User: How does this antibody Fv sit on its target, a LysM domain-containing protein from Bacteroidia?

Target: MNSVVVKKGETLLQISKKYGCSIEDLKNWNNLKGNNIKINQRLVVSRSNSSKDTTTVQEKSTKGKLKYYTVKEGDTLWEIAQQFDGVTVEDIKRLNNLKNNKIQKGQRLKIQVIN

Starting design: VH: QVQLQESGPGLVKPSETLSLTCTVSGGSLLIRGVQWGWIRQPPGKGLEWIGSINHSRRANYNPSLKSRVTISVDTSKNQFSLKMNSMTAADTAVYYCARIEIIRDDDPSGRESVFFLYWGQGTLVTVSS VL: QSALTQPPSVSGAPGQRVAISCTGSSANISDDYAVHWYQQLPRTAPKLLIYGNSKRRSGVPDRFSGSQSGTSASLVITGLQPEDEADYFCQSLDSSGNDLVFGTGTKVTVL

The two are predicted to dock like this:
């Protein structure tokens, strides 16, 4: 279990990007109801050993549900993004740390659906 | 063997709504891995993707047109349709319907191919008073 | 929405080779998204020639070939024929992976 102290000007997005997790993960781990965090607040940034000090950073105004999609034979990211309102291919790639469009049947993709 | 044919008015007055229908023969509309799209071409100019609709009846639109475009499906007639509001002279174009194919290439990067396999003949829509 | 850049025109004598480039105007062509090519004869709908960068559609002569290298794609016509005089368009997903974009079009003239 790893935690960090919020520095001046940091957002949930910046911290999530820095530590390689999603904003939804941070909210779930810290029981946050919204995107508001304050300087010197301690946030849990890992449920298990995270790799290096990686993090994901975004504006705090995001309010969405985390869903999972299991990749089917022949899927493309273009088609998968279309199944969820307001979701782009770049959103999926960022949330799942994909460097290119390679996906495999059975792979679980995190999908952030915005309300 | 799949054939597409556009139908609708050739003349639309400024500020009115364009309605076009594409009739598909030789195949079903709602097939996974296939989508149906609208493309336009102003006279003497290039091609512009307007939008497409997938097998779950979800549409995807060109961001520059999204606020005034609606694509829908009527499976009882094997047709899909385009509505475009607030037409202006800049919207004068040949309008095409097309079948969209989606495949992931065999290469190790997961390269995606999305292309227009079958096209309708096109219908000229003129916006004039 | 950005367009893919093509030369406005190219020309060649019968039997010669012409090449048409396709490059991203606001974003480079990416290894993530294949480039496709269409031929448009006068007053007709576009017709798919090449898909997946280099695969010829059934019935397309082998004098048409496509390739993608780095940030650009190319359509090559060898053994140019009078019937090849047409407009040619490239097309791909844009670099975001969400929007379908066409090239600006190239008129091929056979001298």
């Amino acid at each position: 279990m790893n935690s960090v102290v919020v520095k001046k000007g940091e957002t949930l997005l910046q911290i999530s990007k820095k530590y390689g997790c999603s904003i939804e993960d941070l909210k779930n781990w810290n029981n946050l109801k919204g995107n508001n965090i304050k300087i010197n607040q301690r946030l849990v940034v890992s449920r298990s050993n995270s790799s290096k000090d990686t993090t994901t950073v975004q504006e705090k105004s995001t309010k969405g549900k985390l869903k999972y999609y299991t990749v089917k034979e022949g899927d493309t990211l273009w088609e998968i993004a279309q199944q969820f309102d307001g979701v782009t291919v770049e959103d999926i790639k960022r949330l799942n740390n994909l460097k290119n469009n390679k996906i495999q049947k059975g792979q679980r993709l995190k999908i952030q659906v915005i309300n | 063997q799949v054939q597409l044919q556009e139908s609708g008015p050739g003349l639309v007055k400024p500020s009115e709504t364009l309605s076009l229908t594409c009739t598909v023969s030789g195949g079903s509309l709602l097939i996974r891995g296939v989508q149906w799209g609208w493309i336009r071409q102003p006279p003497g100019k290039g091609l512009e993707w307007i939008g497409s609709i997938n097998h779950s009846r979800r549409a995807n639109y060109n961001p520059s047109l999204k606020s005034r475009v609606t694509i829908s499906v009527d499976t009882s007639k094997n047709q899909f349709s385009l509505k475009m509001n607030s037409m202006t002279a800049a919207d004068t174009a040949v309008y095409y319907c097309a079948r969209i194919e989606i495949i992931r290439d065999d290469d190790p990067s997961g390269r995606e191919s999305v292309f227009f396999l079958y096209w309708g003949q096109g219908t000229l829509v003129t916006v004039s008073s | 929405q950005s367009a893919l850049t093509q030369p406005p025109s190219v020309s060649g004598a019968p039997g010669q080779r012409v090449a048409i480039s396709c490059t991203g105007s606001s974003a480079n062509i990416s290894d993530d998204y294949a480039v496709h090519w269409y031929q448009q004869l006068p007053r007709t709908a576009p017709k798919l020639l090449i898909y997946g960068n280099s695969k010829r559609r059934s019935g397309v002569p082998d004098r048409f070939s496509g390739s993608q290298s780095g940030t650009s794609a190319s359509l090559v016509i060898t053994g140019l024929q009078p019937e090849d005089e047409a407009d040619y368009f490239c097309q791909s997903l844009d670099s975001s992976g969400n929007d379908l974009v066409f090239g600006t079009g190239t008129k091929v003239t056979v001298l």

Expert: All structures and binding effects here come from prediction, not laboratory measurement. H: and L: mark the binder's heavy and light chains, each numbered sequentially; unprefixed residues are the target's.

Helical Trp78 is surrounded by H:Gln35, H:Ile102, H:Val114, L:Leu93 and L:Leu100. In CDR-H3, H:Arg104, H:Ser109 and H:Glu112 hydrogen-bond to the target's backbone. Salt bridges join H:Arg32 to Asp75, H:Arg58 to Asp85 and L:Asp32 to Lys93. This design is the first template, meaning the best so far, against which each mutant is compared.

User: Does combining H:Gly33Asp, H:Val114Ala and L:Asn98Asp make it bind better?

Expert: No, it is predicted to bind worse. H:Asp33 puts a negative charge beside Glu79, where glycine hardly made contact. H:Ala114 still meets Trp78 with a smaller side chain, and L:Asp98 loses the backbone hydrogen bond to that tryptophan. Repulsion is plausible, but no swap is isolated.

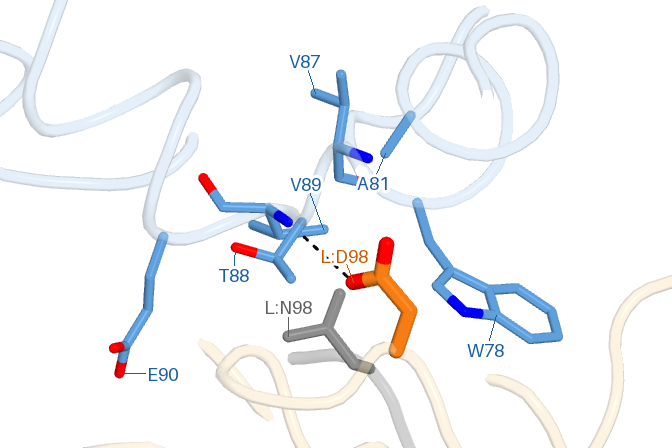
L:Asn98Asp near Trp78, Thr88 and Val89, with the old side chain gray, the new one orange and target residues blue. These views use one predicted model apiece and draw its polar contacts as dashes; the discussion ignores those that don't recur across predictions.

User: Is binding gained or reduced with H:Gly33His and H:Ile103Thr?

Expert: Gained, the model predicts, so this becomes the template. The CDR-H1 histidine rests against Gly74 and Glu79 and hydrogen-bonds to the latter, as suits a donor facing an acid. H:Thr103 only grazes Thr76, as isoleucine did. The contacts point toward histidine, though the swaps come together.

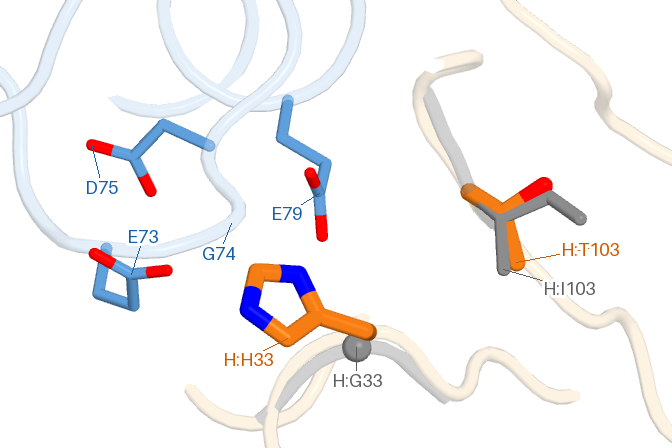
H:Gly33His and H:Ile103Thr with Gly74 and Glu79, the old binder overlaid on the new pose.

User: Assess whether H:Arg104Tyr with L:Asn98Gln damages binding.

Expert: It does; predicted binding suffers badly. Tyrosine lies against Thr76 and Ile103 and bonds to the Asn101 backbone, but arginine's hydrogen bonds to the Asp75 and Ile103 backbone vanish. The longer L:Gln98 keeps its Thr88 contact while losing the bonds to Trp78 and Val89. H:Ser109 also loses its backbone pairing, so several losses may contribute.

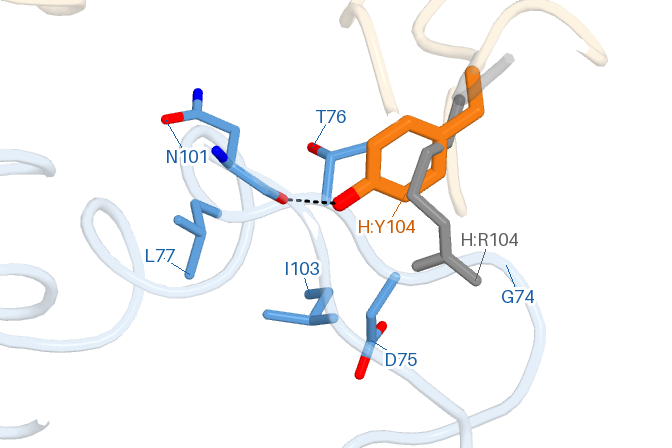
H:Arg104Tyr among Asp75, Thr76, Asn101 and Ile103.

User: Is binding preserved, improved or reduced following L:Ser96Arg?

Expert: Improved in the prediction, and the template takes the swap. This CDR-L3 serine brushed Val89 and Glu90; arginine brushes Thr88 and Glu90, without a salt bridge. Elsewhere, H:Asn54 and H:Arg58 pick up contacts with Gln82. The local contacts don't explain the gain.

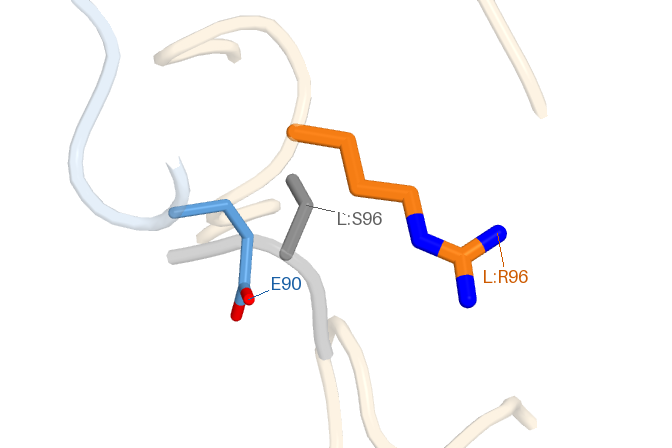
L:Ser96Arg beside Glu90.

User: Do L:Ser95Asn and L:Leu100Thr make the binding better?

Expert: No, computed binding falls. L:Asn95 pairs with the backbone of Val89 and Glu90 but gives up serine's additional hydrogen bond to Glu90. The shorter, more polar L:Thr100 no longer holds Trp78. Uncovering that ring may be costly, though either swap could be responsible.

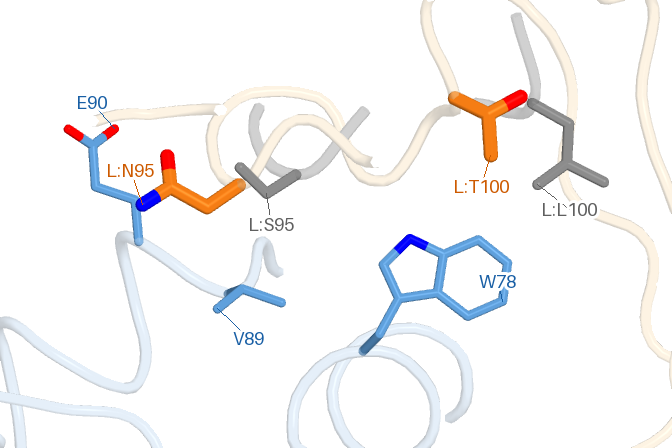
L:Ser95Asn and L:Leu100Thr with Trp78, Val89 and Glu90.

User: Gained or reduced with H:Gln35Lys and H:Asp107Ser?

Expert: Reduced, according to the model. Lysine keeps glutamine's hydrogen bond to Gln82 and leans on Trp78, while H:Ser107 skims Lys102 where aspartate had no lasting contact. H:Asn54 and H:Arg58 loosen at Gln82. A charge may be unwelcome in the packing around Trp78, but the cause is unclear.

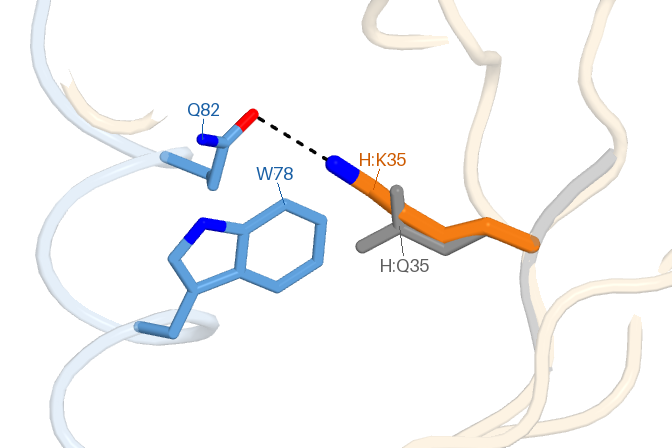
H:Gln35Lys by Trp78 and Gln82, the old binder overlaid on the new pose.

User: Assess whether H:Arg104Leu, H:Gly110Glu and L:Gly97Asn together harm binding.

Expert: They do; expected binding drops sharply. Leucine touches Thr76 but has no side-chain donor to replace arginine's bonds to the target backbone. H:Glu110 settles against Lys102 without a salt bridge, and L:Asn97 stays marginal at Thr88. Replacing glycines may also strain the loops, so arginine's loss need not be the whole cause.

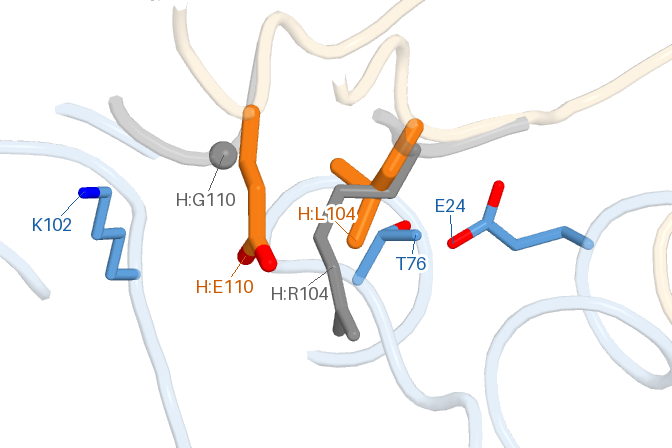
H:Arg104Leu and H:Gly110Glu with Thr76 and Lys102, the old binder overlaid on the new pose.

User: Is binding preserved, improved or reduced after H:Ile102Leu and L:Asp99His?

Expert: Greatly reduced, by prediction. Leucine keeps Trp78 and Glu79 but loses Thr76, and L:His99 gives up aspartate's faint contact with Trp78. CDR-H1 gains contacts from Lys72 to Gly74 while CDR-H2 loses some at Gln82, suggesting a shifted pose. Isoleucine's branching may fit better, though the histidine could matter too.

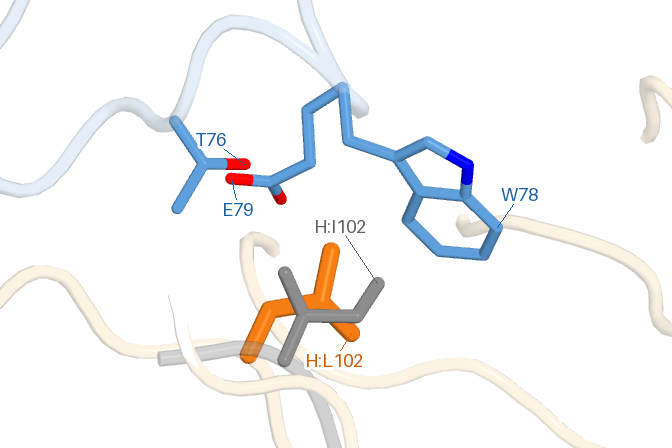
H:Ile102Leu against Thr76, Trp78 and Glu79.

User: Does H:Arg104Ile alone make it bind better?

Expert: No, modelled binding is worse. Isoleucine contacts Thr76 but cannot bond to the backbone of Asp75 and Ile103. Nearby, H:Glu112 shifts from Leu77 toward Thr76 and Trp78, and H:Ser109 unpairs from Lys102. This isolates the position and, with tyrosine and leucine, suggests that arginine's long reach and hydrogen-bond donors help seat CDR-H3.

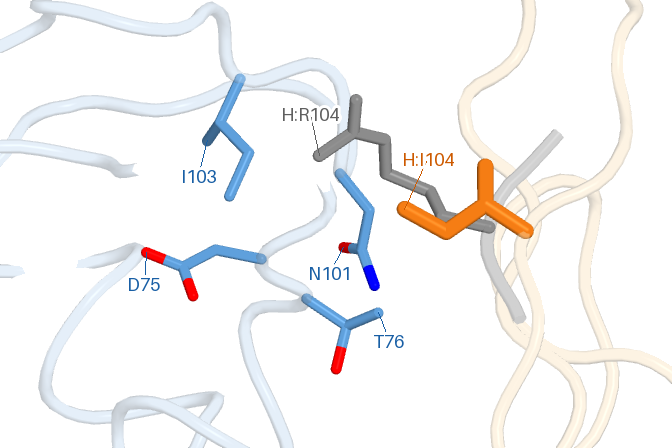
H:Arg104Ile near Asp75, Thr76 and Ile103.

User: Is binding gained or reduced with L:Leu100Trp?

Expert: Reduced, and the predicted drop is large. Tryptophan meets Trp78 just as leucine did, but H:Asn54, H:Arg58 and H:Asn60 lose contacts with Gln82. The bulky ring may crowd this spot. Taken with the threonine mutant, that suggests a preference for a medium-sized hydrophobic side chain.

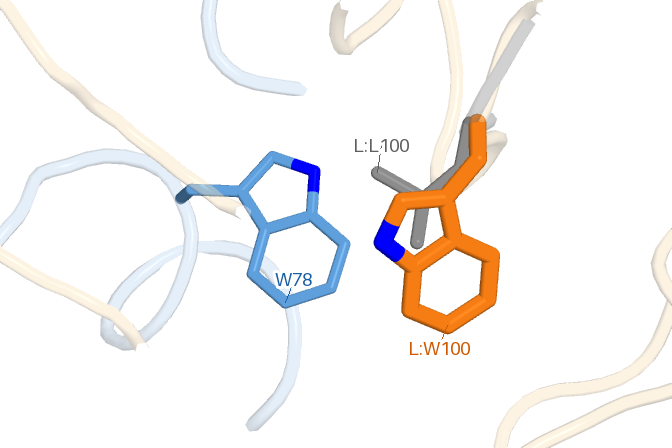
L:Leu100Trp next to Trp78.

User: Assess whether H:Gln35Asn, H:Ser109Asn and L:Tyr33Trp damage binding.

Expert: They don't; predicted binding improves, making this the template. H:Asn35 retains the Gln82 hydrogen bond and adds neutral contact with Trp78. H:Asn109 keeps serine's backbone pairing with Asn101 and Lys102, and now touches and bonds to Asn100. L:Trp33 trades tyrosine's hydrogen bond to Lys93 for contact with Trp78, keeping Val89 and Asn101.

Fuller enclosure of Trp78 may help, but no swap has sole credit. CDR-H2 loses contacts at Gln82 here too, so that loss alone is unlikely to explain the earlier declines.

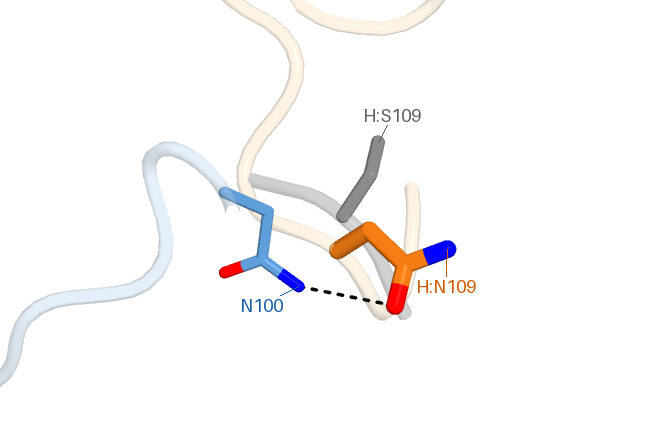
H:Ser109Asn at Asn100, the old binder overlaid on the new pose.

User: Is binding preserved, improved or reduced following H:Asn109Thr?

Expert: Preserved, the model indicates, and the template stays. Threonine loses the hydrogen bond to Asn100 but still touches it and keeps the backbone pairing. That side-chain bond therefore seems dispensable.

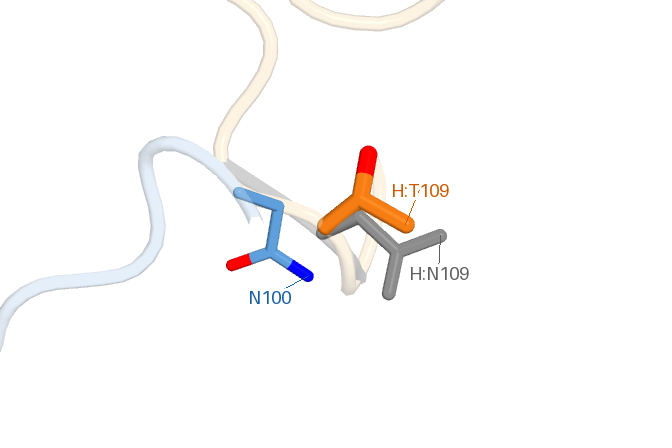
H:Asn109Thr at Asn100, the old binder overlaid on the new pose.

User: Do H:Glu112Asp, H:Val114Arg and L:Asp32Pro give better binding?

Expert: No, it is predicted to be far worse, and the model cannot place the binder reliably. New contacts are therefore unknown. Aspartate may be too short for glutamate's bonds to the Leu77 and Trp78 backbone, arginine brings bulk and charge where valine met Trp78, and proline cannot form the Lys93 salt bridge. Any of these could contribute.

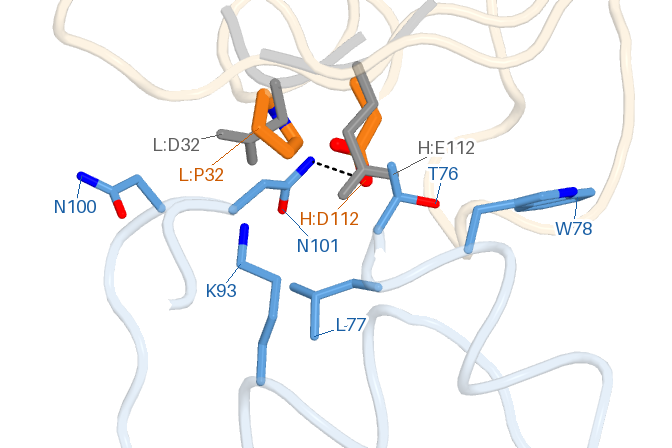
H:Glu112Asp and L:Asp32Pro with Leu77, Trp78, Lys93 and Asn101.

User: Gained or reduced with L:Asp32Asn and L:Arg96Ser?

Expert: Neither; computed binding is about the same, so the template stands. L:Asn32 drops the Lys93 salt bridge but keeps Asn101 and adds Asn100. L:Ser96 retains the Thr88 contact and the backbone pairing that arginine now has with Val89 and Glu90. Neither charge looks essential in this setting, despite arginine's earlier gain, although the swaps could offset each other.

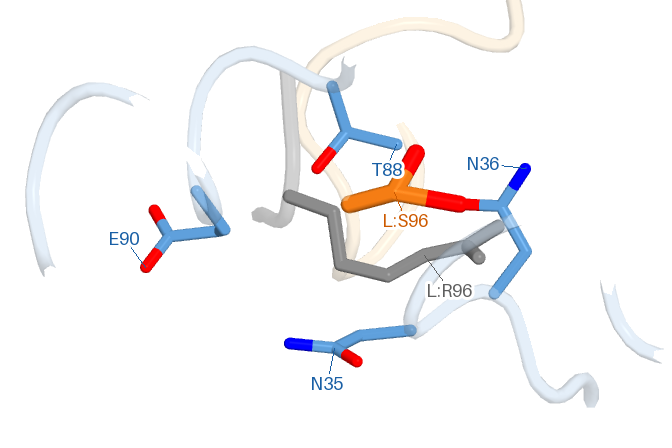
L:Arg96Ser near Thr88 and Glu90, the old binder overlaid on the new pose.

User: Which design comes out best, and what does this target want?

Expert: The best carries H:Gly33His, H:Gln35Asn, H:Ile103Thr, H:Ser109Asn, L:Tyr33Trp and L:Ser96Arg. It is predicted to bind far better than the start, with a confidently modelled interface.

Final design: VH: QVQLQESGPGLVKPSETLSLTCTVSGGSLLIRHVNWGWIRQPPGKGLEWIGSINHSRRANYNPSLKSRVTISVDTSKNQFSLKMNSMTAADTAVYYCARIEITRDDDPNGRESVFFLYWGQGTLVTVSS VL: QSALTQPPSVSGAPGQRVAISCTGSSANISDDWAVHWYQQLPRTAPKLLIYGNSKRRSGVPDRFSGSQSGTSASLVITGLQPEDEADYFCQSLDSRGNDLVFGTGTKVTVL

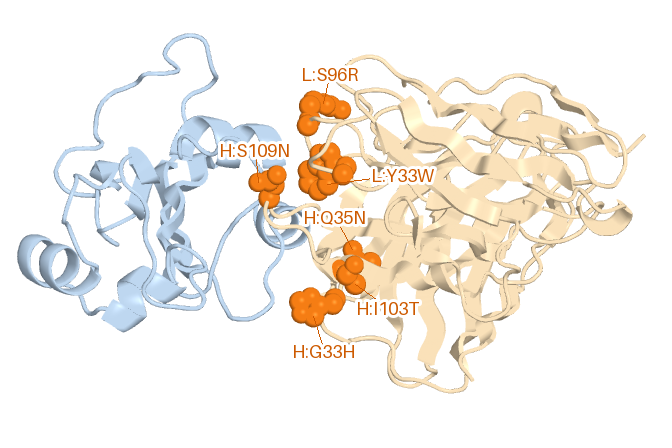
The whole final complex, target pale blue and binder pale orange, with side chains that differ from the start as orange spheres.

The predictions favor a snug, uncharged surround for Trp78: hydrophobic H:Ile102, H:Val114, L:Leu93 and L:Leu100, aromatic L:Trp33, and the small amides H:Asn35 and L:Asn98. They also favor long polar side chains that reach the target's backbone, especially H:Arg104 and probably H:Glu112, and a donor such as H:His33 facing Glu79. H:Arg32 and H:Arg58 keep their salt bridges to Asp75 and Asp85, though neither is varied. H:109, L:32 and L:96 tolerate small polar alternatives that preserve their backbone bonds.

The clearest things to avoid are losing H:Arg104 and putting a bulky ring at L:100. Combined swaps also caution, less firmly, against an acid beside Glu79 and against shrinking or charging the side chains around Trp78.